# Reading the interface of a minibinder for pancreas/duodenum homeobox protein 1

The target, pancreas/duodenum homeobox protein 1: MDRYGDIFTAEKLESLFPAERTDDFFEALFGDAEEGSYDIALGYTGGDGKSLGFEIRLSQRPGKCLACNLTYGLPQVFSRHPIINVQGIADAVASAVGGGSARWKLRATEEVSSTLHIIPLCIEVE

The starting binder, 64 residues long: NRKDIYKEIIEVTEIFLLFLMENKDGSEHHKSIKKKMMDHGLELAKKVSEELYEKFLKIKKKIQ

Computed backbone of the complex, before any changes:
């Protein structure tokens, strides 16, 4: 069923989206990485054929307020953001599974809890 | 090139600011976020072009 779980391990996901990109994102946004209210990380949710499901996880930082940040605007922002670089993530995913190219789509932000929001990332490998 | 990267960052910052403006939240937190994003965005825009800087300045007036 899901044959990609052995590829998209925690270590692989970290290489696709290194934790330092979070600080780069907030540095670009505010001029100070410490102003960020959440950490950004990539998660794998499962695959079926050439369709791979990921999610961008927004985890509240200690002493900050994730819910105060109106994360519903981030799919539009992330889709074009050169530091987040969703296209680069999708290209690396396609390469990891032996494919040539990838199409991708970000879906609307989901509030899993007060401390965790997710943005689904669907990747189609050609 | 570095100016192309700055331009993209400024454009996505504009999208985010417009989103925040449409949500009309007057909390201290949102006001602080908008101000920080605007001030830093103007700084970056000044490095890119006068046109982009003036565009961002118009957004700042709307936020006020």
């Amino acid at each position: 069923m899901d044959r990609y779980g052995d590829i998209f391990t925690a270590e692989k996901l970290e290489s696709l989206f290194p934790a330092e990109r979070t600080d780069d994102f907030f540095e670009a946004l505010f001029g100070d990485a410490e102003e960020g209210s959440y950490d950004i990380a990539l998660g794998y949710t499962g695959g079926d054929g050439k369709s791979l499901g990921f999610e961008i996880r927004l985890s509240q930082r200690p002493g900050k307020c994730l819910a105060c940040n109106l994360t519903y605007g981030l799919p539009q922002v992330f889709s074009r953001h050169p530091i987040i670089n969703v296209q680069g993530i999708a290209d690396a995913v396609a390469s990891a599974v032996g494919g040539g190219s990838a199409r991708w789509k970000l879906r609307a932000t989901e509030e899993v809890s007060s401390t965790l929001h997710i943005i689904p990332l669907c990747i189609e490998v050609e | 090139n570095r100016k192309d990267i700055y331009k993209e960052i400024i454009e996505v910052t504009e999208i985010f600011l417009l989103f925040l403006m449409e949500n009309k939240d007057g909390s201290e937190h949102h006001k602080s976020i908008k101000k920080k994003m605007m001030d830093h965005g103007l700084e970056l825009a000044k490095k890119v072009s006068e046109e982009l800087y003036e565009k961002f300045l118009k957004i700042k007036k709307k936020i006020q």

The site centres on the target's nonpolar L29, F30, L70, L74 and V77, with charged E35 and R80 nearby. Binder helix 1 lies mainly along target residues L70 to P82, while helix 2 covers the region around F30. All complexes here are modelled, and the binding outcomes drawn from them are predictions rather than measurements. Each trial is compared with the reference, the best design so far.

## Helix 2 and the target's L29–F30 patch

Q: Trial 1 edits the binder from M to I at position 37 and H to N at position 40. M37 rests on target L29 and F30; H40 touches target A28, F30 and G31 and hydrogen-bonds to the E27 and A28 backbone. Weaker or stronger?

A: Stronger, by prediction, and this becomes the reference. I37 keeps both partners, N40 bonds to the target backbone at A28 and L29 while touching L29 and F30, and binder I9 gains target I83. Compact side chains may fit better here, though neither edit is tested alone.

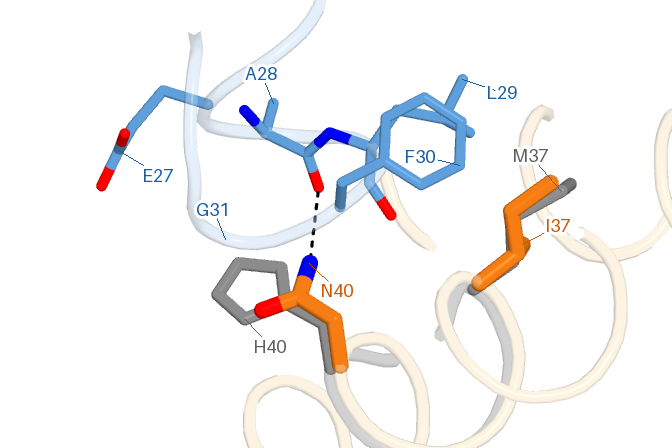
H40N and M37I beside target E27 to G31, with old side chains gray, new ones orange and target residues blue. In every panel, a dashed line is a polar contact in that particular model; the text goes by what most predictions agree on, which may be fewer bonds.

Q: Trial 2 takes I to A at position 33 and I to G at position 37. I33 covers target F30 and L70, and I37 covers L29 and F30. Would you expect a looser hold?

A: Yes, the predicted hold is far looser. No reliable pose emerges, probably because nonpolar bulk is lost and glycine destabilizes helices.

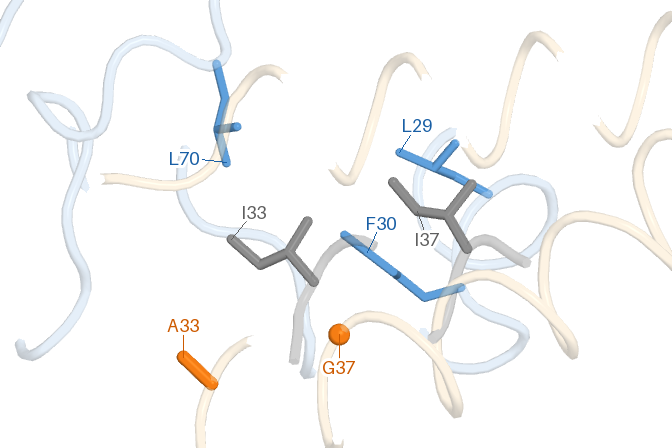
I33A and I37G, laid onto the reference pose, with target L29, F30 and L70.

Q: Trial 3 makes K to Y at position 36 and N to W at position 40. K36 touches target F30 and forms a salt bridge with E35; N40 bonds to the target backbone. Is it correct that this variant outperforms the reference?

A: Incorrect; it is predicted to underperform badly, and its placement is uncertain. Two large rings may crowd the patch while sacrificing polar contacts.

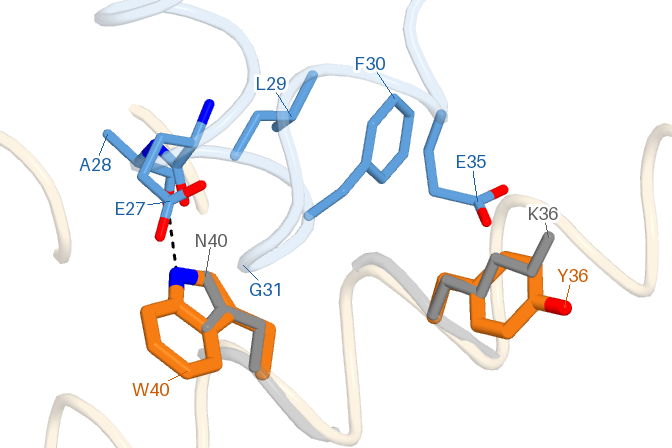
N40W and K36Y with target E27 to G31 and E35.

Q: Trial 4 brings N to L at position 23, a loop residue grazing target N69, and N to K at position 40, the partner of the target's A28 and L29 backbone. Weaker or stronger?

A: Weaker in the model. L23 has no lasting contact, K40 lies along target A28 to G31 without hydrogen bonds, and binder K36 loses its packing against target F30. The missing bonds are a plausible cause.

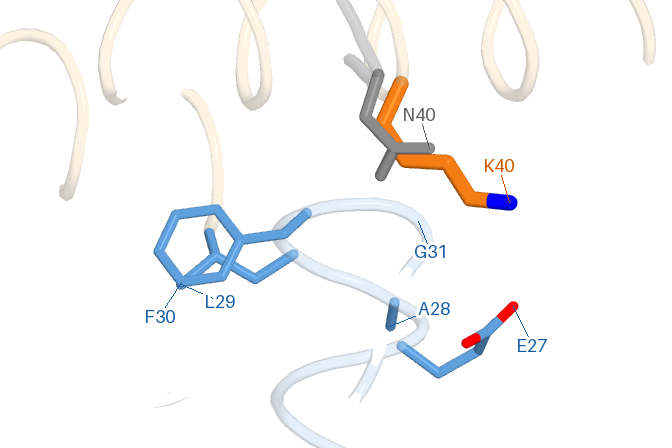
N40K with target E27 to G31.

## Helix 1 and the target surface from L70 to P82

Q: Trial 5 changes E to M at position 8 and L to F at position 44. E8 touches target R80 and P82, forming a salt bridge with R80; L44 just brushes target A28. Should the hold loosen?

A: Yes, the computed hold loosens greatly. M8 keeps only P82, and F44 finds no steady partner. Binder N23 gains target L70, while binder N40 loses packing against target L29. The broken charge pair is the likeliest cost.

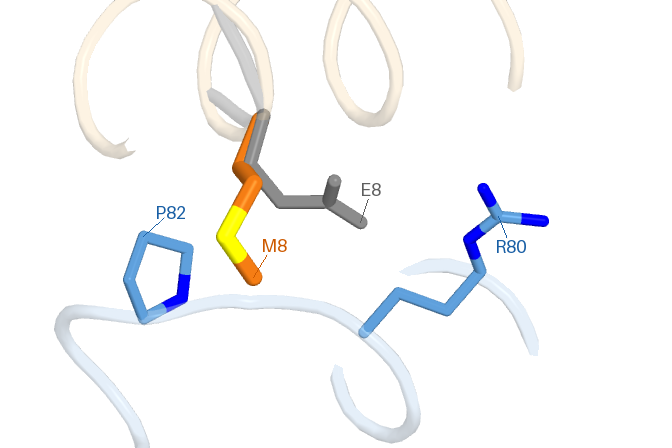
E8M with target R80 and P82.

Q: Trial 6 has F to I at position 16 and N to T at position 40. F16 reaches target L29, L70, L74 and V77; N40 bonds to target A28 and L29. Is it fair to say this beats the reference?

A: No, predicted binding falls far short. I16 reaches only V77, T40 shifts its bonds to the target's F30 and G31 backbone, and binder K36 leaves F30. Isoleucine probably underfills the ring's space, though the shifted bonds may also matter.

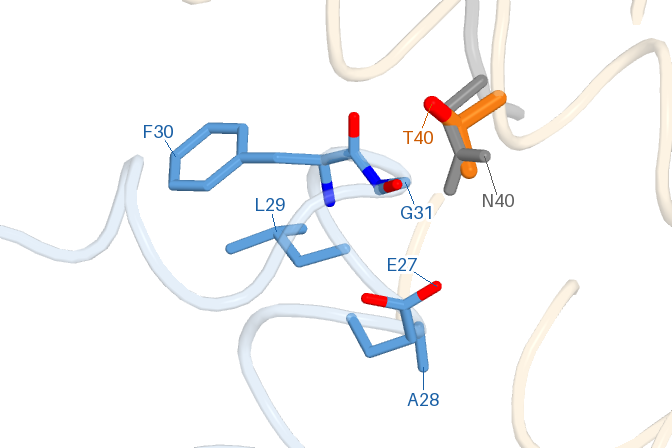
N40T with target E27 to G31.

Q: Trial 7 combines E to T at position 11, F to Q at position 16, H to Y at position 29 and I to Q at position 37. E11 pairs with target R80, H29 touches target C68, and F16 and I37 cover the nonpolar centre. Weaker or stronger?

A: Much weaker, the prediction says, with no dependable pose. Burying two polar amides against greasy side chains is probably expensive.

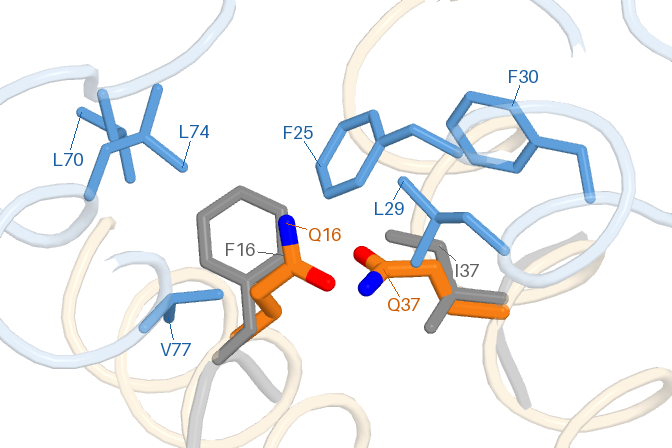
F16Q and I37Q with target F25, L29, F30, L70, L74 and V77.

Q: Trial 8 makes F to E at position 19 and I to L at position 33. F19 leans on target Y72 and G73, and I33 on target F30 and L70. Would you expect the grip to slacken?

A: Yes, the modelled grip slackens. E19 trades Y72 for target Q76 and L33 loses L70, although binder H29 gains a bond to the target's C68 backbone. Reduced nonpolar coverage may outweigh that gain.

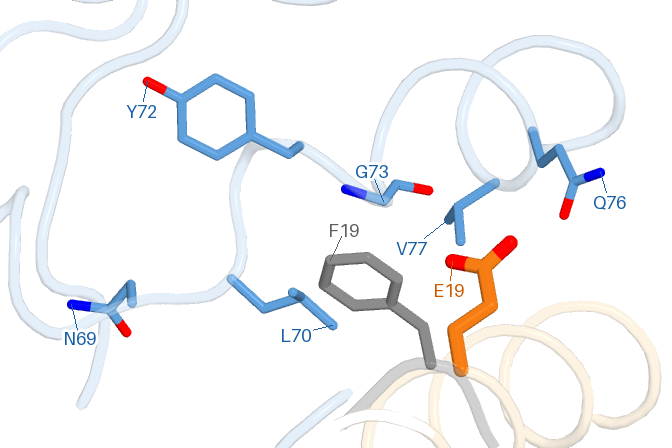
F19E with target Y72, G73, Q76 and their neighbours.

## The nonpolar middle

Q: Trial 9 takes V to W at position 12 and I to W at position 37. V12 sits against target V77, R80 and H81, and I37 against target L29 and F30. Does this variant outperform the reference?

A: No, it is predicted to do far worse, and it cannot be placed with confidence. One or both sites probably lack room for tryptophan.

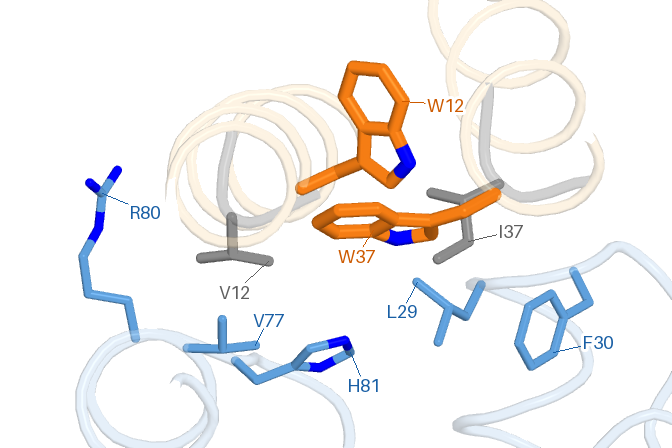
V12W and I37W, laid onto the reference pose, with target L29, F30, V77, R80 and H81.

Q: Trial 10 changes I to N at position 15, which touches target Q76, and I to M at position 37, restoring the original residue over target L29 and F30. Weaker or stronger?

A: Weaker, as computed. N15 only skims target R80, M37 keeps both partners, and binder N40 adds target G31. Lost packing at position 15 may be responsible, but methionine's flexibility could contribute.

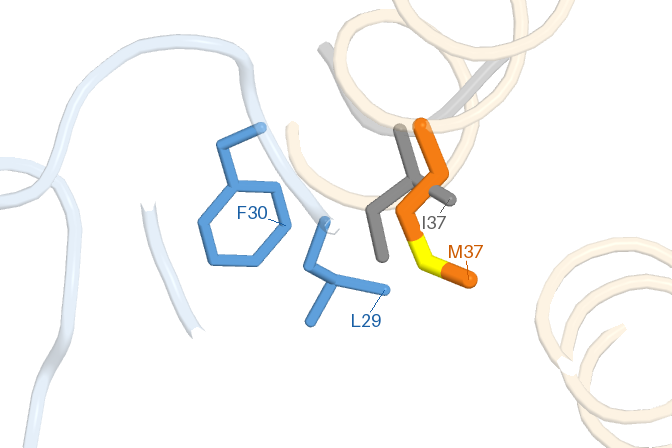
I37M with target L29 and F30.

Q: Trial 11 makes E to W at position 8, H to V at position 29, I to L at position 37 and N to W at position 40. On the target, E8 meets R80 and P82, H29 meets C68, and I37 and N40 share L29 and F30. Would these binder edits loosen the hold?

A: Yes, severely in the prediction, leaving no trustworthy pose. The tryptophans displace a salt-bridging residue and a backbone-bonding one, which may explain it.

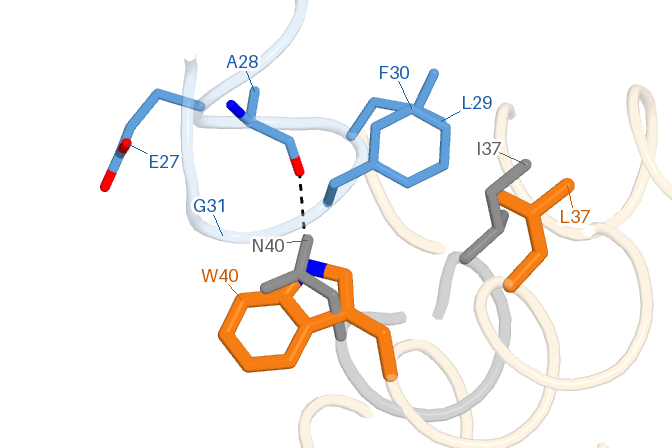
N40W and I37L with target E27 to G31.

Q: Trial 12 brings I to M at position 5, which touches target P82, and F to Y at position 16, amid target L29, L70, L74 and V77. Is it correct that this outperforms the reference?

A: Correct; predicted binding improves, and both edits enter the reference. M5 keeps P82. Y16 contacts target L29, G73, L74 and V77 and hydrogen-bonds to the L70 backbone. Binder I9 gains target H81, while binder H29 leaves target C68. Tyrosine plausibly adds a polar anchor while filling the same space, though M5 may share the credit.

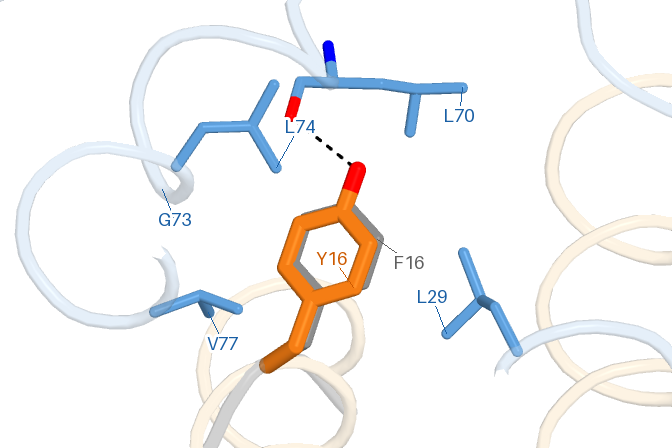
F16Y with target L29, L70, G73, L74 and V77.

Q: Trial 13 has H to W at position 30 and I to W at position 33. Both old residues touch target L70, and I33 also touches F30. Weaker or stronger?

A: Far weaker by prediction. W30 contacts target C68 to L70 and bonds to the C68 backbone; W33 meets target F30 and N69. Binder I15, N23 and H29 gain contacts too, while I9 loses target H81. These contacts do not explain the drop, though strain from the bulky rings might.

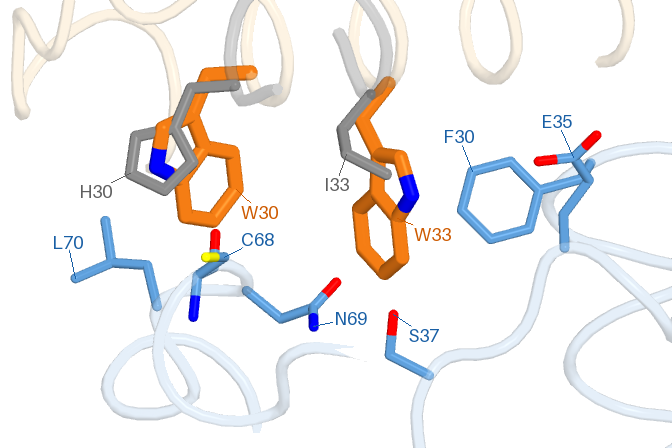
H30W and I33W with target F30, C68, N69, L70 and nearby residues.

## The target's R80 and the edges of the site

Q: Trial 14 combines M to R at position 5, E to I at position 8, E to M at position 11 and I to L at position 33. M5 touches target P82, both glutamates pair with target R80, and I33 covers target F30 and L70. Do you expect a looser hold?

A: Yes, far looser in the model, with no settled pose. Removing two acids and adding arginine probably makes this face a poor match for positive R80.

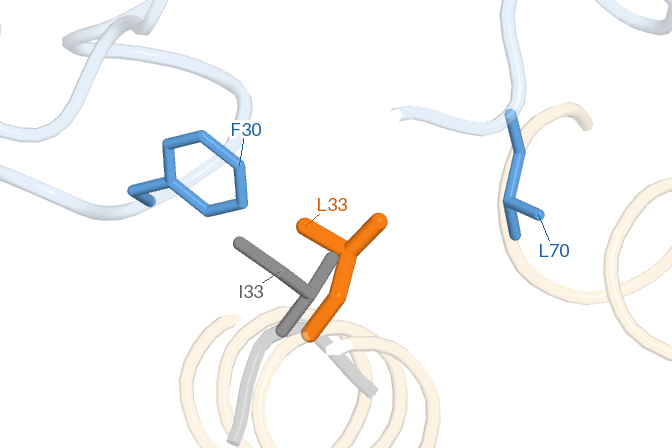
I33L with target F30 and L70.

Q: Trial 15 takes E to Y at position 8, beside target R80 and P82, and L to V at position 20, against target L70. Can we say it surpasses the reference?

A: No, computed binding is much poorer. Y8 retains only P82, and V20 keeps L70. Binder I9 exchanges target H81 and I83 for A28, and binder I15 gains R80. Again, the lost salt bridge is the main suspect.

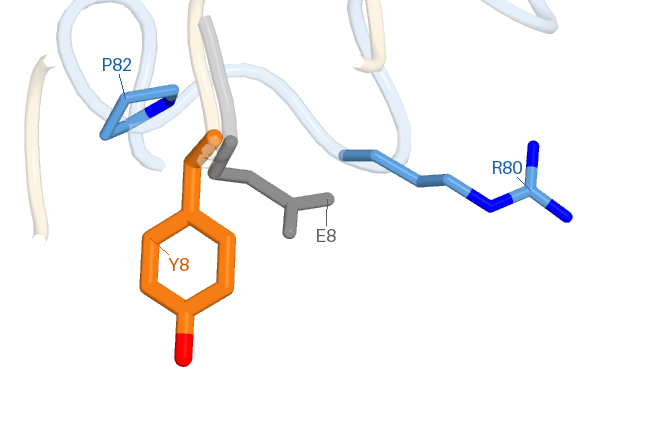
E8Y with target R80 and P82.

Q: Trial 16 makes E to R at position 14, F to W at position 19, K to L at position 35 and M to V at position 38. Only F19 has steady target contacts, with Y72 and G73. Weaker or stronger?

A: Stronger, as predicted by the model, and all four edits join the reference. W19 keeps both partners and adds target L70; the other three still lack steady contacts. Binder E11 loses its salt bridge with target R80. The broader ring is the likely benefit, but indirect effects of the other edits remain possible.

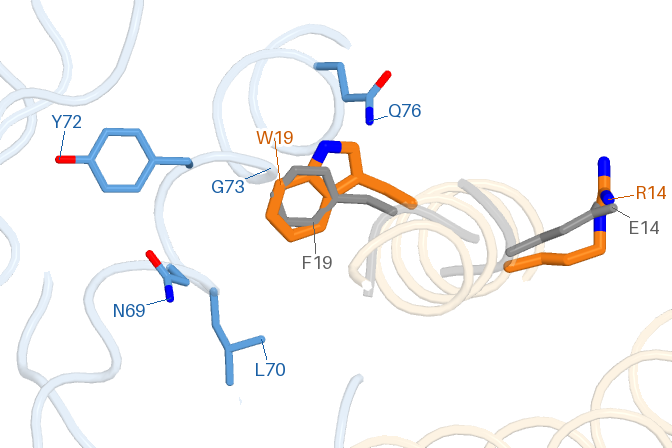
F19W and E14R with target N69, L70, Y72, G73 and Q76.

Q: Trial 17 changes D to P at position 25, a loop residue grazing target N69, and K to T at position 36, which touches target F30 and pairs with E35. Would the hold loosen?

A: No, the predicted hold is about the same, and the reference stays. P25 has no lasting contact, and T36 keeps F30 without the salt bridge. That pair may add little, as is common where water competes for charges.

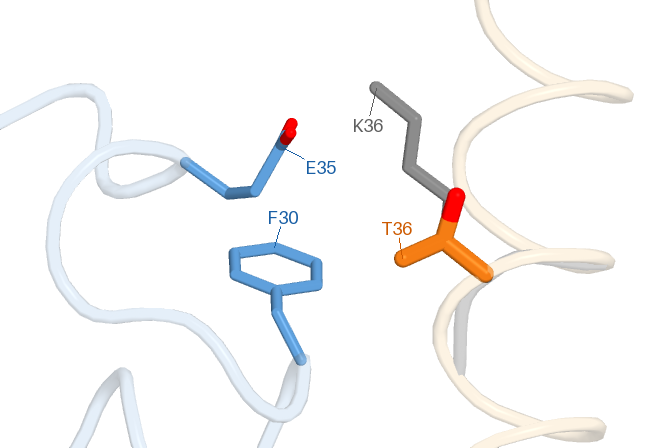
K36T with target F30 and E35.

Q: Trial 18 has E to K at position 8, the partner of target R80 and P82, and Y to W at position 16, which fills the centre and bonds to target L70. Is it correct that this outperforms the reference?

A: Incorrect; it is predicted to fall far behind. K8 keeps only P82, and W16 packs widely but lacks the hydrogen bond. Binder V12 loses target H81, and binder W19 loses target L70. Repulsion from R80 and an oversized central ring could both contribute.

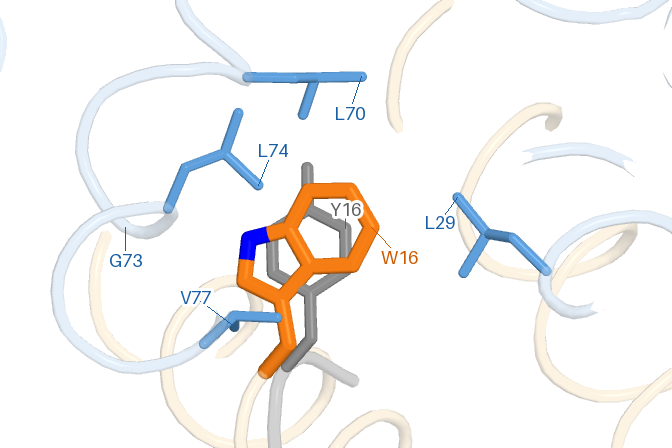
Y16W with target L29, L70, G73, L74 and V77.

## The whole interface

The best design comes from trial 16, carries the edits of trials 1, 12 and 16, and is predicted to bind far better than the start, with a confidently modelled interface.

Its sequence: NRKDMYKEIIEVTRIYLLWLMENKDGSEHHKSIKLKIVDNGLELAKKVSEELYEKFLKIKKKIQ

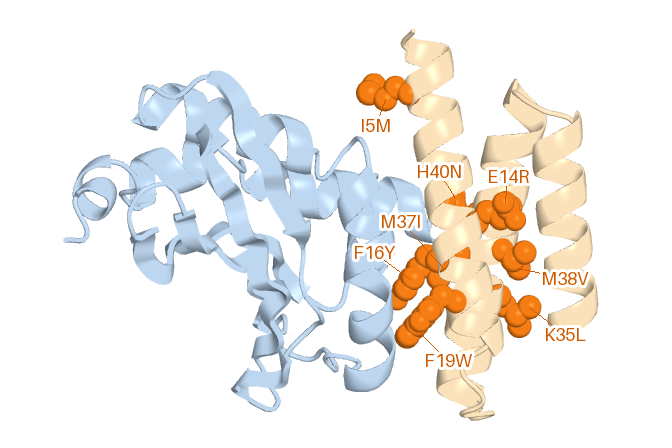
The final complex, with the target pale blue, the binder pale orange and side chains that differ from the start as orange spheres.

What does this target want? Because edits always come in groups, each preference is an inference. On binder helix 1, the predictions favor tyrosine at 16 to fill the centre and bond to the target's L70 backbone, a broad aromatic at 19, and modest nonpolar residues at 5, 9, 12 and 15. They also favor glutamate at 8, facing target R80: every variant replacing it fares far worse. The salt bridges from binder positions 11 and 36 appear more dispensable.

On helix 2, they favor isoleucines at 33 and 37 against the target's L29, F30 and L70, and asparagine at 40 to engage the target backbone. They argue against shrinking the nonpolar core, making it polar, or placing tryptophan at binder positions 8, 12, 16, 30, 33, 37 or 40. Of the positions where that large ring is tried, only 19 carries it in a design with better predicted binding.